Designing a minibinder against an XRE family transcriptional regulator

The starting design is a 76-residue minibinder for which modelling finds no reliable way of sitting on its target, an XRE family transcriptional regulator.

Starting design: QKFKKMSRREIEIELLEEIIDFLYMLRFFIRYNYLRPGSGVPPETKEAASVIVETLNQIIDVLESREKSLKEEDVQ

Target: MQTEDSQKVIKRFFEALRYLKDEKIIRGKQTFTRAHEINRWNMNTLEKDPSRDIFQAAWLTYLVNDYGVSATWLLTGRGDILLYKKDKSGTEGKK

Modelled complex:
């Protein structure tokens, strides 16, 4: 069973997938599961019950590497969900 | 193996889903690395990348329309 803090991370993972879909970056959860050979049944089960011992940390890495999702946001909820969209207000040069 | 029991239409839909997903990822790769503010890419290169993204949009639209048509053949 996943701890409460792990479940919060898992919930943000699904929020990121929904955001990517809404932005037309992916077509849906199936885009992600197909790209990384993740079982679709397990993904749907985890979304309904984040306490299930299904989640893999690599799924966070895929979001960060493939889509520029913020690791800080995924782990803590702080900051913007995508690193590059933060720079739209003229802050793209910040370190 | 996933092919062994699929009809020709099911095979085409699966290929379209794989190809379209790849094109989405390629389009995002180009946007992220060349078109985002702060990429540091010269204006001429940004213009070329923008044209490529628009071409990818057109290809995606055609393929998604084909996929939709194939999926609707199963519905009355």
């Amino acid at each position: 069973m996943q701890t409460e803090d792990s479940q919060k991370v898992i919930k943000r993972f699904f929020e990121a997938l929904r955001y990517l879909k809404d932005e037309k970056i992916i077509r849906g959860k199936q885009t992600f599961t197909r790209a990384h050979e993740i079982n679709r049944w397990n993904m749907n089960t985890l979304e309904k019950d984040p306490s299930r011992d299904i989640f893999q940390a690599a799924w966070l890495t895929y979001l960060v590497n493939d889509y520029g999702v913020s690791a800080t946001w995924l782990l803590t909820g702080r900051g913007d969900i995508l690193l590059y969209k933060k720079d739209k207000s003229g802050t793209e040069g910040k370190k | 193996q996933k092919f062994k029991k699929m009809s020709r239409r099911e095979i085409e839909i699966e290929l379209l889903e794989e190809i379209i997903d790849f094109l989405y990822m390629l389009r995002f790769f180009i946007r992220y690395n060349y078109l985002r503010p702060g990429s540091g890419v010269p204006p001429e290169t940004k213009e070329a990348a923008s044209v490529i993204v628009e071409t990818l949009n057109q290809i995606i639209d055609v393929l998604e329309s084909r996929e939709k048509s194939l999926k609707e053949e199963d519905v009355q």

All structures and binding outcomes here come from computation, and none from measurement. Each mutant is built on the running best and compared with it. Changes are always in the binder, and target residues are labelled as such.

Q: Phe28 lies in the first helix and Gly38 in a loop, neither with dependable contacts. What do p.Phe28Met and p.Gly38His do?

A: They are expected to hurt. The binder still has no settled placement, so contacts offer no explanation.

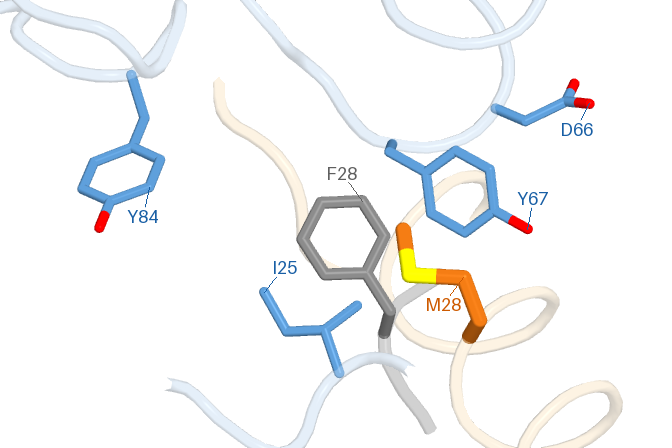
The p.Phe28Met change, with the old side chain gray, the new one orange, and target Ile25, Asp66, Tyr67 and Tyr84 blue. Dashes in these pictures mark polar contacts in a single prediction; only those that persist from model to model count as bonds in the text.

Q: Tyr32 in the first helix and Glu64 in the second also lack defined partners. How does the mutant with p.Tyr32Trp and p.Glu64Pro fare?

A: Predicted binding is reduced, and the placement stays uncertain. Proline may disturb the second helix, though its effect cannot be separated from the tryptophan's.

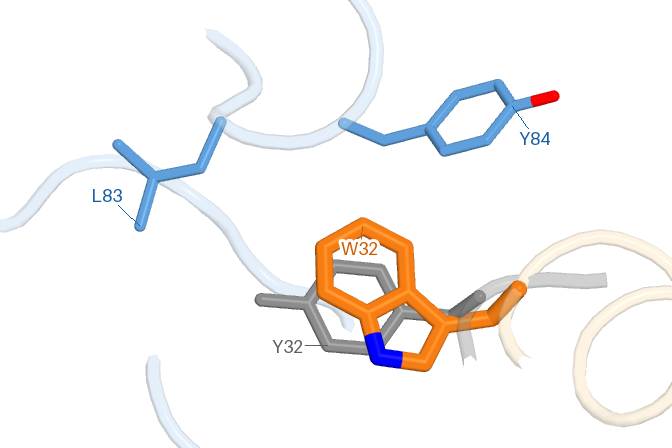
The p.Tyr32Trp change beside target Leu83 and Tyr84.

Q: What follows when p.Glu17Arg and p.Glu64Tyr replace an acid in each helix, neither with an established contact?

A: The mutant is inferior by the score, with no trustworthy interface to show why. The starting design remains the running best.

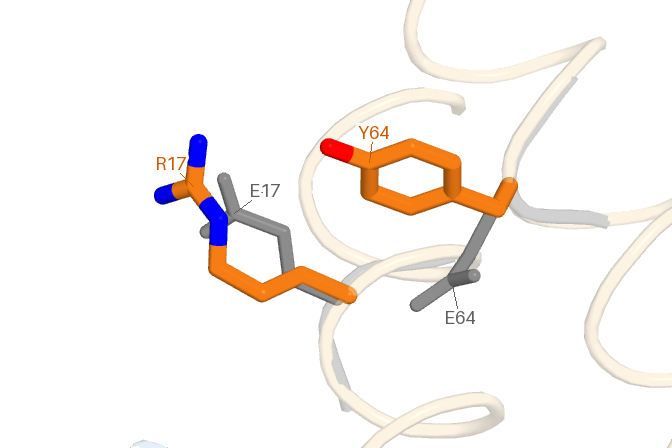
The p.Glu17Arg and p.Glu64Tyr changes, with the old binder laid onto the new pose and no target residue near enough to draw.

Q: Tyr24 and Tyr32 in the first helix and Arg36 in the loop have no assignable contacts. What about p.Tyr24Phe, p.Tyr32Val and p.Arg36Met?

A: Together they are predicted to boost binding, and all three are carried forward. The binder now has a defined seat: Phe24 rests against target Lys24, Ile26 and Arg27, while Val32 and Met36 meet target Tyr84. The less polar side chains plausibly suit these target loops, where even lysine and arginine offer hydrocarbon stems, but no single change can take the credit.

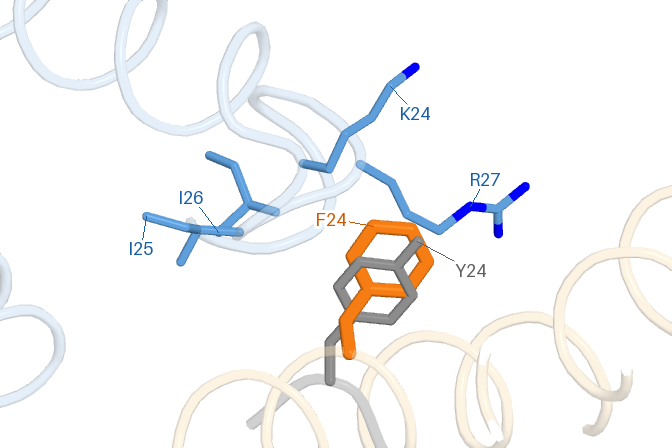
The p.Tyr24Phe change beside target Lys24, Ile25, Ile26 and Arg27.

Q: Phe24 touches target Lys24, Ile26 and Arg27, whereas Phe29 and Asn33, on the same helix, have no lasting partner. What do p.Phe24Asp, p.Phe29Asp and p.Asn33Tyr do?

A: Predicted affinity is much lower, and the binder's position becomes uncertain. A likely contributor is that a short, charged aspartate cannot replace the ring's packing, even beside basic target residues.

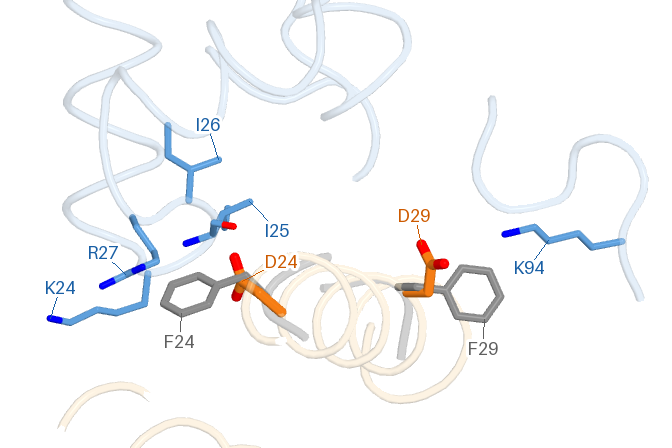
The p.Phe24Asp and p.Phe29Asp changes laid onto the earlier pose, near target Lys24, Ile25, Ile26, Arg27 and Lys94.

Q: Phe28 nestles against target Ile25, Tyr67 and Tyr84, a helical turn from where Phe24 meets the target loop. How do p.Phe24Trp and p.Phe28Arg fare?

A: They are expected to hurt greatly. No reliable binding arrangement remains. Tryptophan may be too bulky for the loop, arginine may bring charge into a largely nonpolar patch, or both.

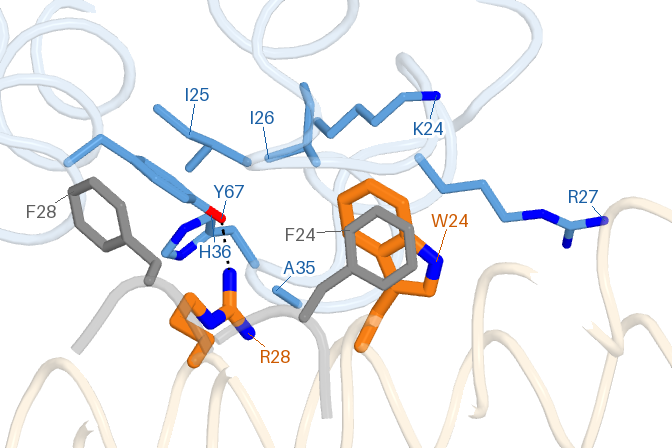
The p.Phe24Trp and p.Phe28Arg changes, with target residues including Lys24, Ile25, Ile26, Arg27 and Tyr67.

Q: On its own, p.Phe24Leu puts an aliphatic side chain where the ring meets target Lys24, Ile26 and Arg27. What happens?

A: Predicted binding is reduced. Leu24 keeps only the contact with target Arg27, and binder Glu64 loses its salt bridge to that residue. Hydrophobicity alone seems insufficient here: the broad phenyl ring probably spans the loop better.

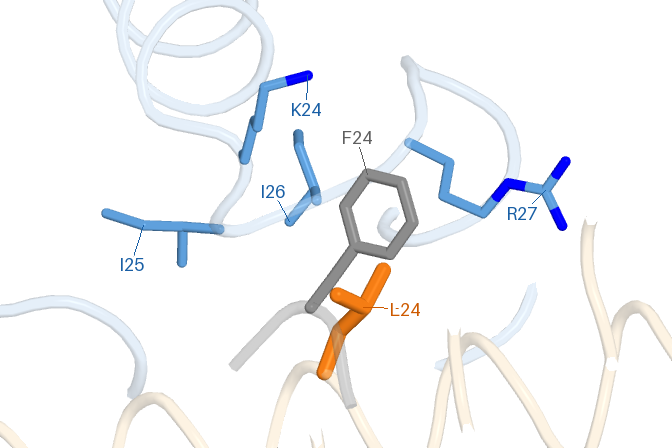
The p.Phe24Leu change beside target Lys24, Ile25, Ile26 and Arg27.

Q: Arg8, early in the first helix, makes no consistent contact with the target. What does p.Arg8Pro do?

A: Predicted binding is essentially unchanged, and the change is not kept. Pro8 also finds no partner. Proline is often tolerated near the start of a helix, which may apply here.

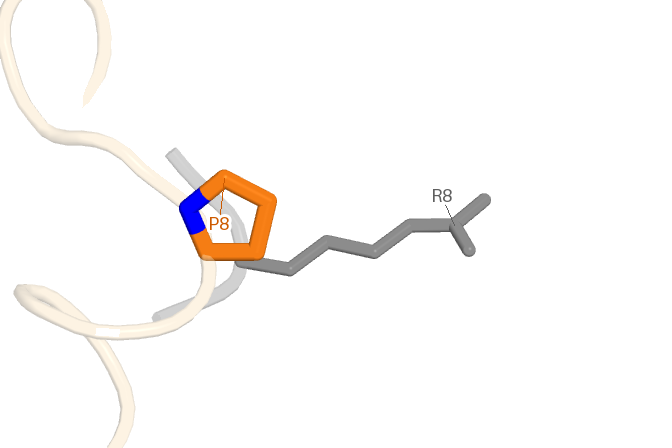
The p.Arg8Pro change, with no target residue close enough to show.

Q: Phe24 lies on the target loop, Phe28 meets target Ile25, Tyr67 and Tyr84, and Glu67 in the second helix forms a salt bridge with target Arg27. What about p.Phe24Gly, p.Phe28Met and p.Glu67Gln?

A: This mutant is far inferior by the score and has no dependable placement. Removing two rings and a charge pair probably strips away too much of the interface, though each change's share is unknown.

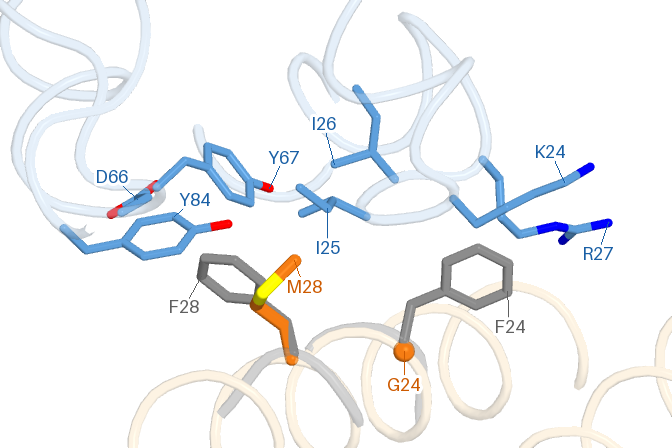
The p.Phe28Met and p.Phe24Gly changes laid onto the earlier pose, near target Lys24 to Arg27, Asp66, Tyr67 and Tyr84.

Q: In the first helix, Glu17 forms a salt bridge with target Arg34 and Ile20 leans on target Arg27, while the loop's Met36 touches target Tyr84. What do p.Glu17Ala, p.Ile20Leu and p.Met36Arg do?

A: Predicted binding is improved, making this the running best. Ala17 only grazes target Arg27 and Arg34, Leu20 still leans on target Arg27, and the restored Arg36 has no stable partner. Leucine may fit better, but the contacts, which mostly shrink, do not explain the gain.

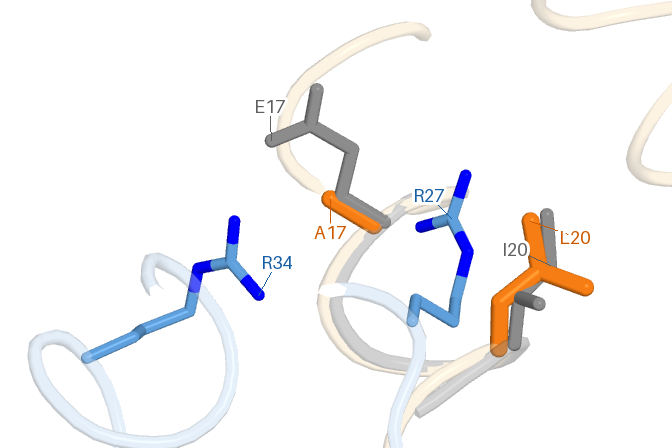
The p.Glu17Ala and p.Ile20Leu changes near target Arg27 and Arg34, with the old binder laid onto the new pose.

Q: Met25, in the first helix, lies against target Tyr67. How does p.Met25Phe fare?

A: Predicted affinity is higher, and the change is kept. Phe25 contacts target Asp66 as well as Tyr67. A rigid, flat ring likely covers this part of the target helix more fully than flexible methionine does.

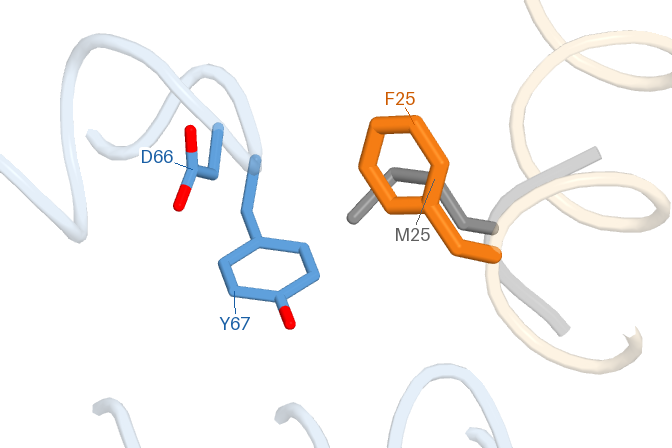
The p.Met25Phe change beside target Asp66 and Tyr67.

Q: Leu20 touches target Arg27, Phe24 now spans target Lys24 to Arg27, and Phe28 meets target Ile25, Tyr67 and Tyr84. What follows from p.Leu20Glu, p.Phe24Leu and p.Phe28Tyr?

A: They are predicted to diminish binding. Glu20 keeps its contact with target Arg27 and adds a salt bridge, but binder Glu64 loses its own, and binder Lys71 brings a like charge near that arginine. Leu24 reaches only target Ile26 and Arg27. Tyr28 retains target Ile25 and Tyr67, hydrogen bonding to the latter's backbone, but leaves target Tyr84, which binder Arg36 now touches. The new polar bonds apparently fail to repay these losses.

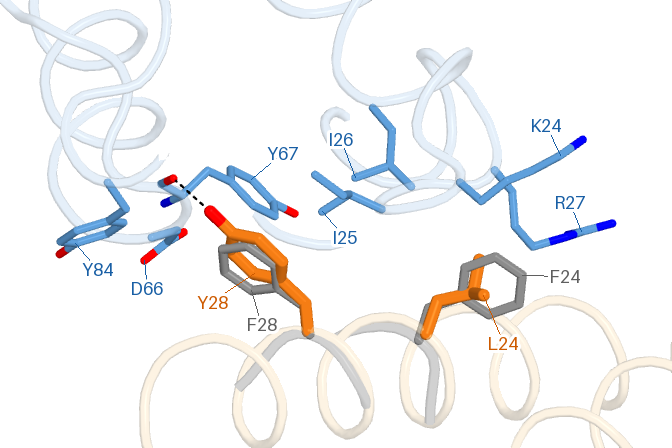
The p.Phe28Tyr and p.Phe24Leu changes among target Lys24 to Arg27, Asp66, Tyr67 and Tyr84.

Q: With Phe24 across the target loop and Phe28 against target Ile25, Tyr67 and Tyr84, what do p.Phe24Asp and p.Phe28Leu do?

A: Predicted binding is sharply reduced, and the binder can no longer be placed with confidence. Leucine keeps position 28 nonpolar, but losing both rings probably leaves too little packing surface.

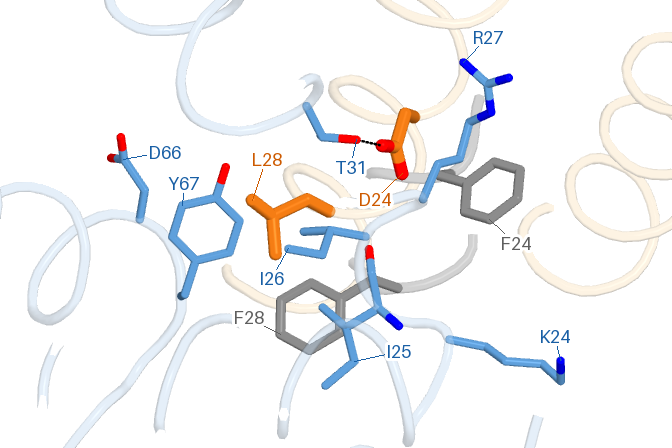
The p.Phe24Asp and p.Phe28Leu changes, with target Lys24 to Arg27, Thr31, Asp66 and Tyr67.

Q: Leu20 rests on target Arg27. What does p.Leu20Tyr do by itself?

A: It is expected to hurt badly, and the binder loses its defined seat. Although aromatic rings often stack on arginine, this position may lack room for tyrosine's long, rigid side chain.

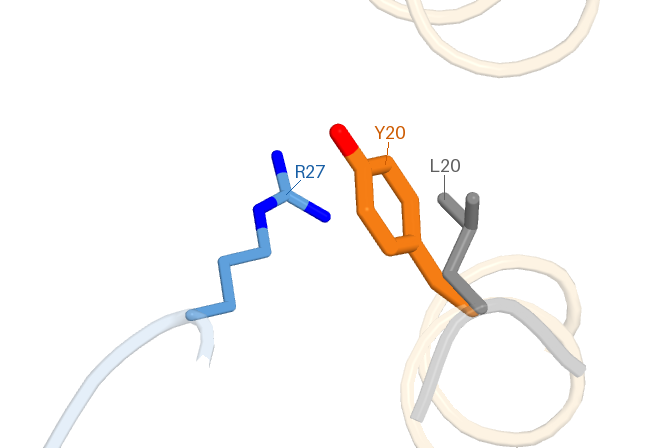
The p.Leu20Tyr change beside target Arg27.

Q: Phe24 covers the target loop, Phe25 touches target Asp66 and Tyr67, and Phe28 meets target Ile25, Tyr67 and Tyr84. How do p.Phe24Glu, p.Phe25Tyr and p.Phe28Met fare?

A: Predicted affinity is far lower, with no clear docking arrangement. As with aspartate, an acid at position 24 is a plausible culprit, although the other changes may contribute.

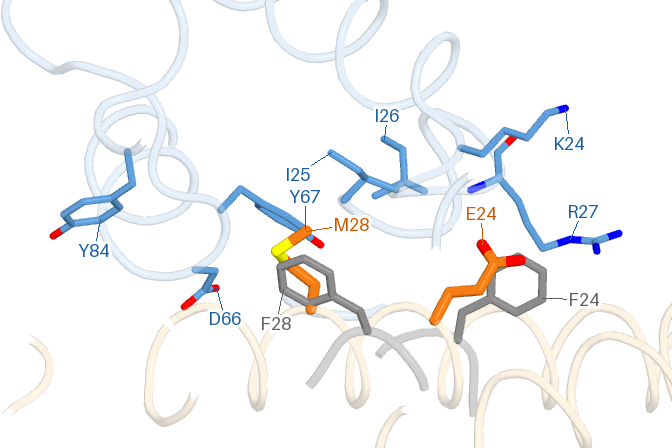
The p.Phe24Glu and p.Phe28Met changes, with target Lys24 to Arg27, Asp66, Tyr67 and Tyr84.

Q: Leu20 contacts target Arg27, while Phe25 and Phe28 together cover target Ile25, Asp66, Tyr67 and Tyr84. What about p.Leu20Val, p.Phe25Tyr and p.Phe28His?

A: The mutant is greatly inferior by the score. Val20 still touches target Arg27, but Tyr25 keeps only target Tyr67, and His28 only target Ile25. Binder Asp21 gains a salt bridge to target Arg27, and binder Arg36 reaches target Tyr84. Thinner packing by the more polar rings seems to outweigh these additions.

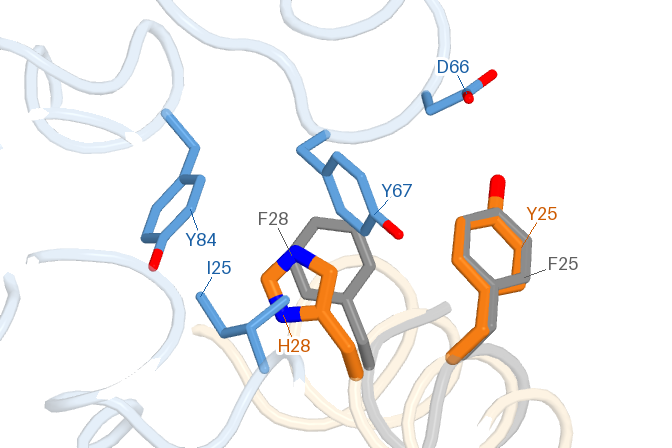
The p.Phe28His and p.Phe25Tyr changes beside target Ile25, Asp66, Tyr67 and Tyr84.

Q: In the first helix, Glu18 just brushes target Arg34, and Phe29 has no regular partner. What do p.Glu18Arg and p.Phe29Gln do?

A: They are expected to help, and both join the running best. Arg18 likewise only brushes target Arg34, and Gln29 lightly touches target Asp66. These faint contacts do not explain the gain, particularly with two arginines near each other. A polar residue may simply suit position 29 better than an unused ring.

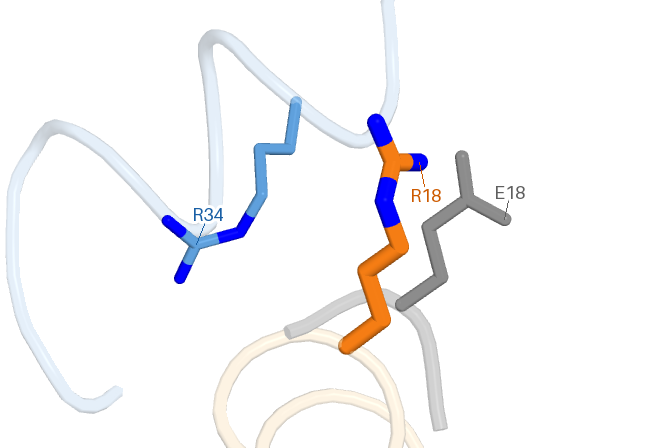
The p.Glu18Arg change near target Arg34.

Q: Ala17 grazes target Arg27 and Arg34, Arg18 skims target Arg34, and the binder's own Arg27, in the first helix, hydrogen bonds to the backbone of target Lys24. What follows from p.Ala17Glu, p.Arg18Leu and p.Arg27Met?

A: They are predicted to diminish binding greatly. Glu17 forms salt bridges with target Arg27 and Arg34, Leu18 hardly reaches target Arg34, and Met27 has no lasting contact. The lost backbone hydrogen bond may matter more than the added charge pairs, but no mutant isolates it.

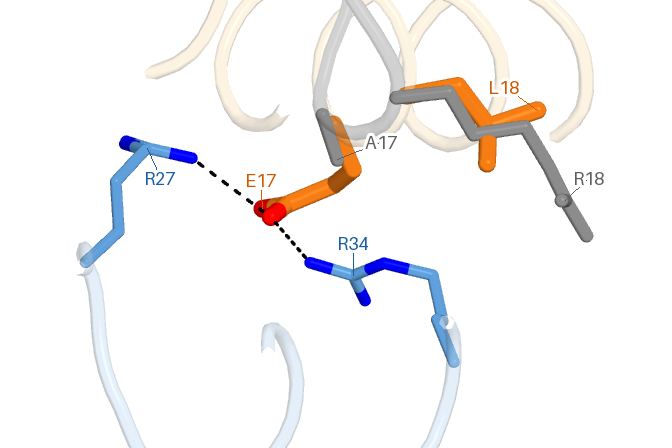
The p.Ala17Glu and p.Arg18Leu changes near target Arg27 and Arg34.

The best design overall carries p.Glu17Ala, p.Glu18Arg, p.Ile20Leu, p.Tyr24Phe, p.Met25Phe, p.Phe29Gln and p.Tyr32Val. Its predicted binding is much improved over the start, and its interface is modelled with confidence.

Final design: QKFKKMSRREIEIELLARILDFLFFLRFQIRVNYLRPGSGVPPETKEAASVIVETLNQIIDVLESREKSLKEEDVQ

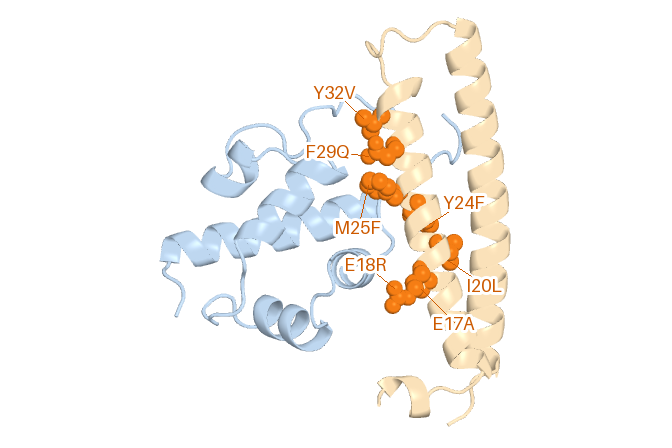
The whole final complex, with the target pale blue, the binder pale orange, and side chains that differ from the start as orange spheres.

For this target, the predictions favor a first helix that presents three phenylalanines. Phe24 spans the target loop from Lys24 to Arg27, Phe25 covers target Asp66 and Tyr67, and Phe28 meets target Ile25, Tyr67 and Tyr84. Single changes support phenylalanine over leucine at position 24 and over methionine at 25, while the case for Phe28 rests on combined changes. At the flanks, the predictions favor aliphatic side chains, with Leu20 on target Arg27 and Val32 on target Tyr84.

Charged residues frame this core in the modelled complex. Binder Asp21 hydrogen bonds to target Thr31 and pairs with target Arg34, binder Arg27 bonds to the backbone of target Lys24, and binder Arg31 lies against target Lys95. From the second helix, Glu64 and Glu67 both form salt bridges with target Arg27.

The predictions disfavor tyrosine at position 20 and mutants that trade the central phenylalanines for smaller, bulkier or more polar residues. They also give no reason to add acids merely because the site is basic: every mutant that gains a salt bridge while giving up ring packing or the backbone hydrogen bond has lower predicted affinity.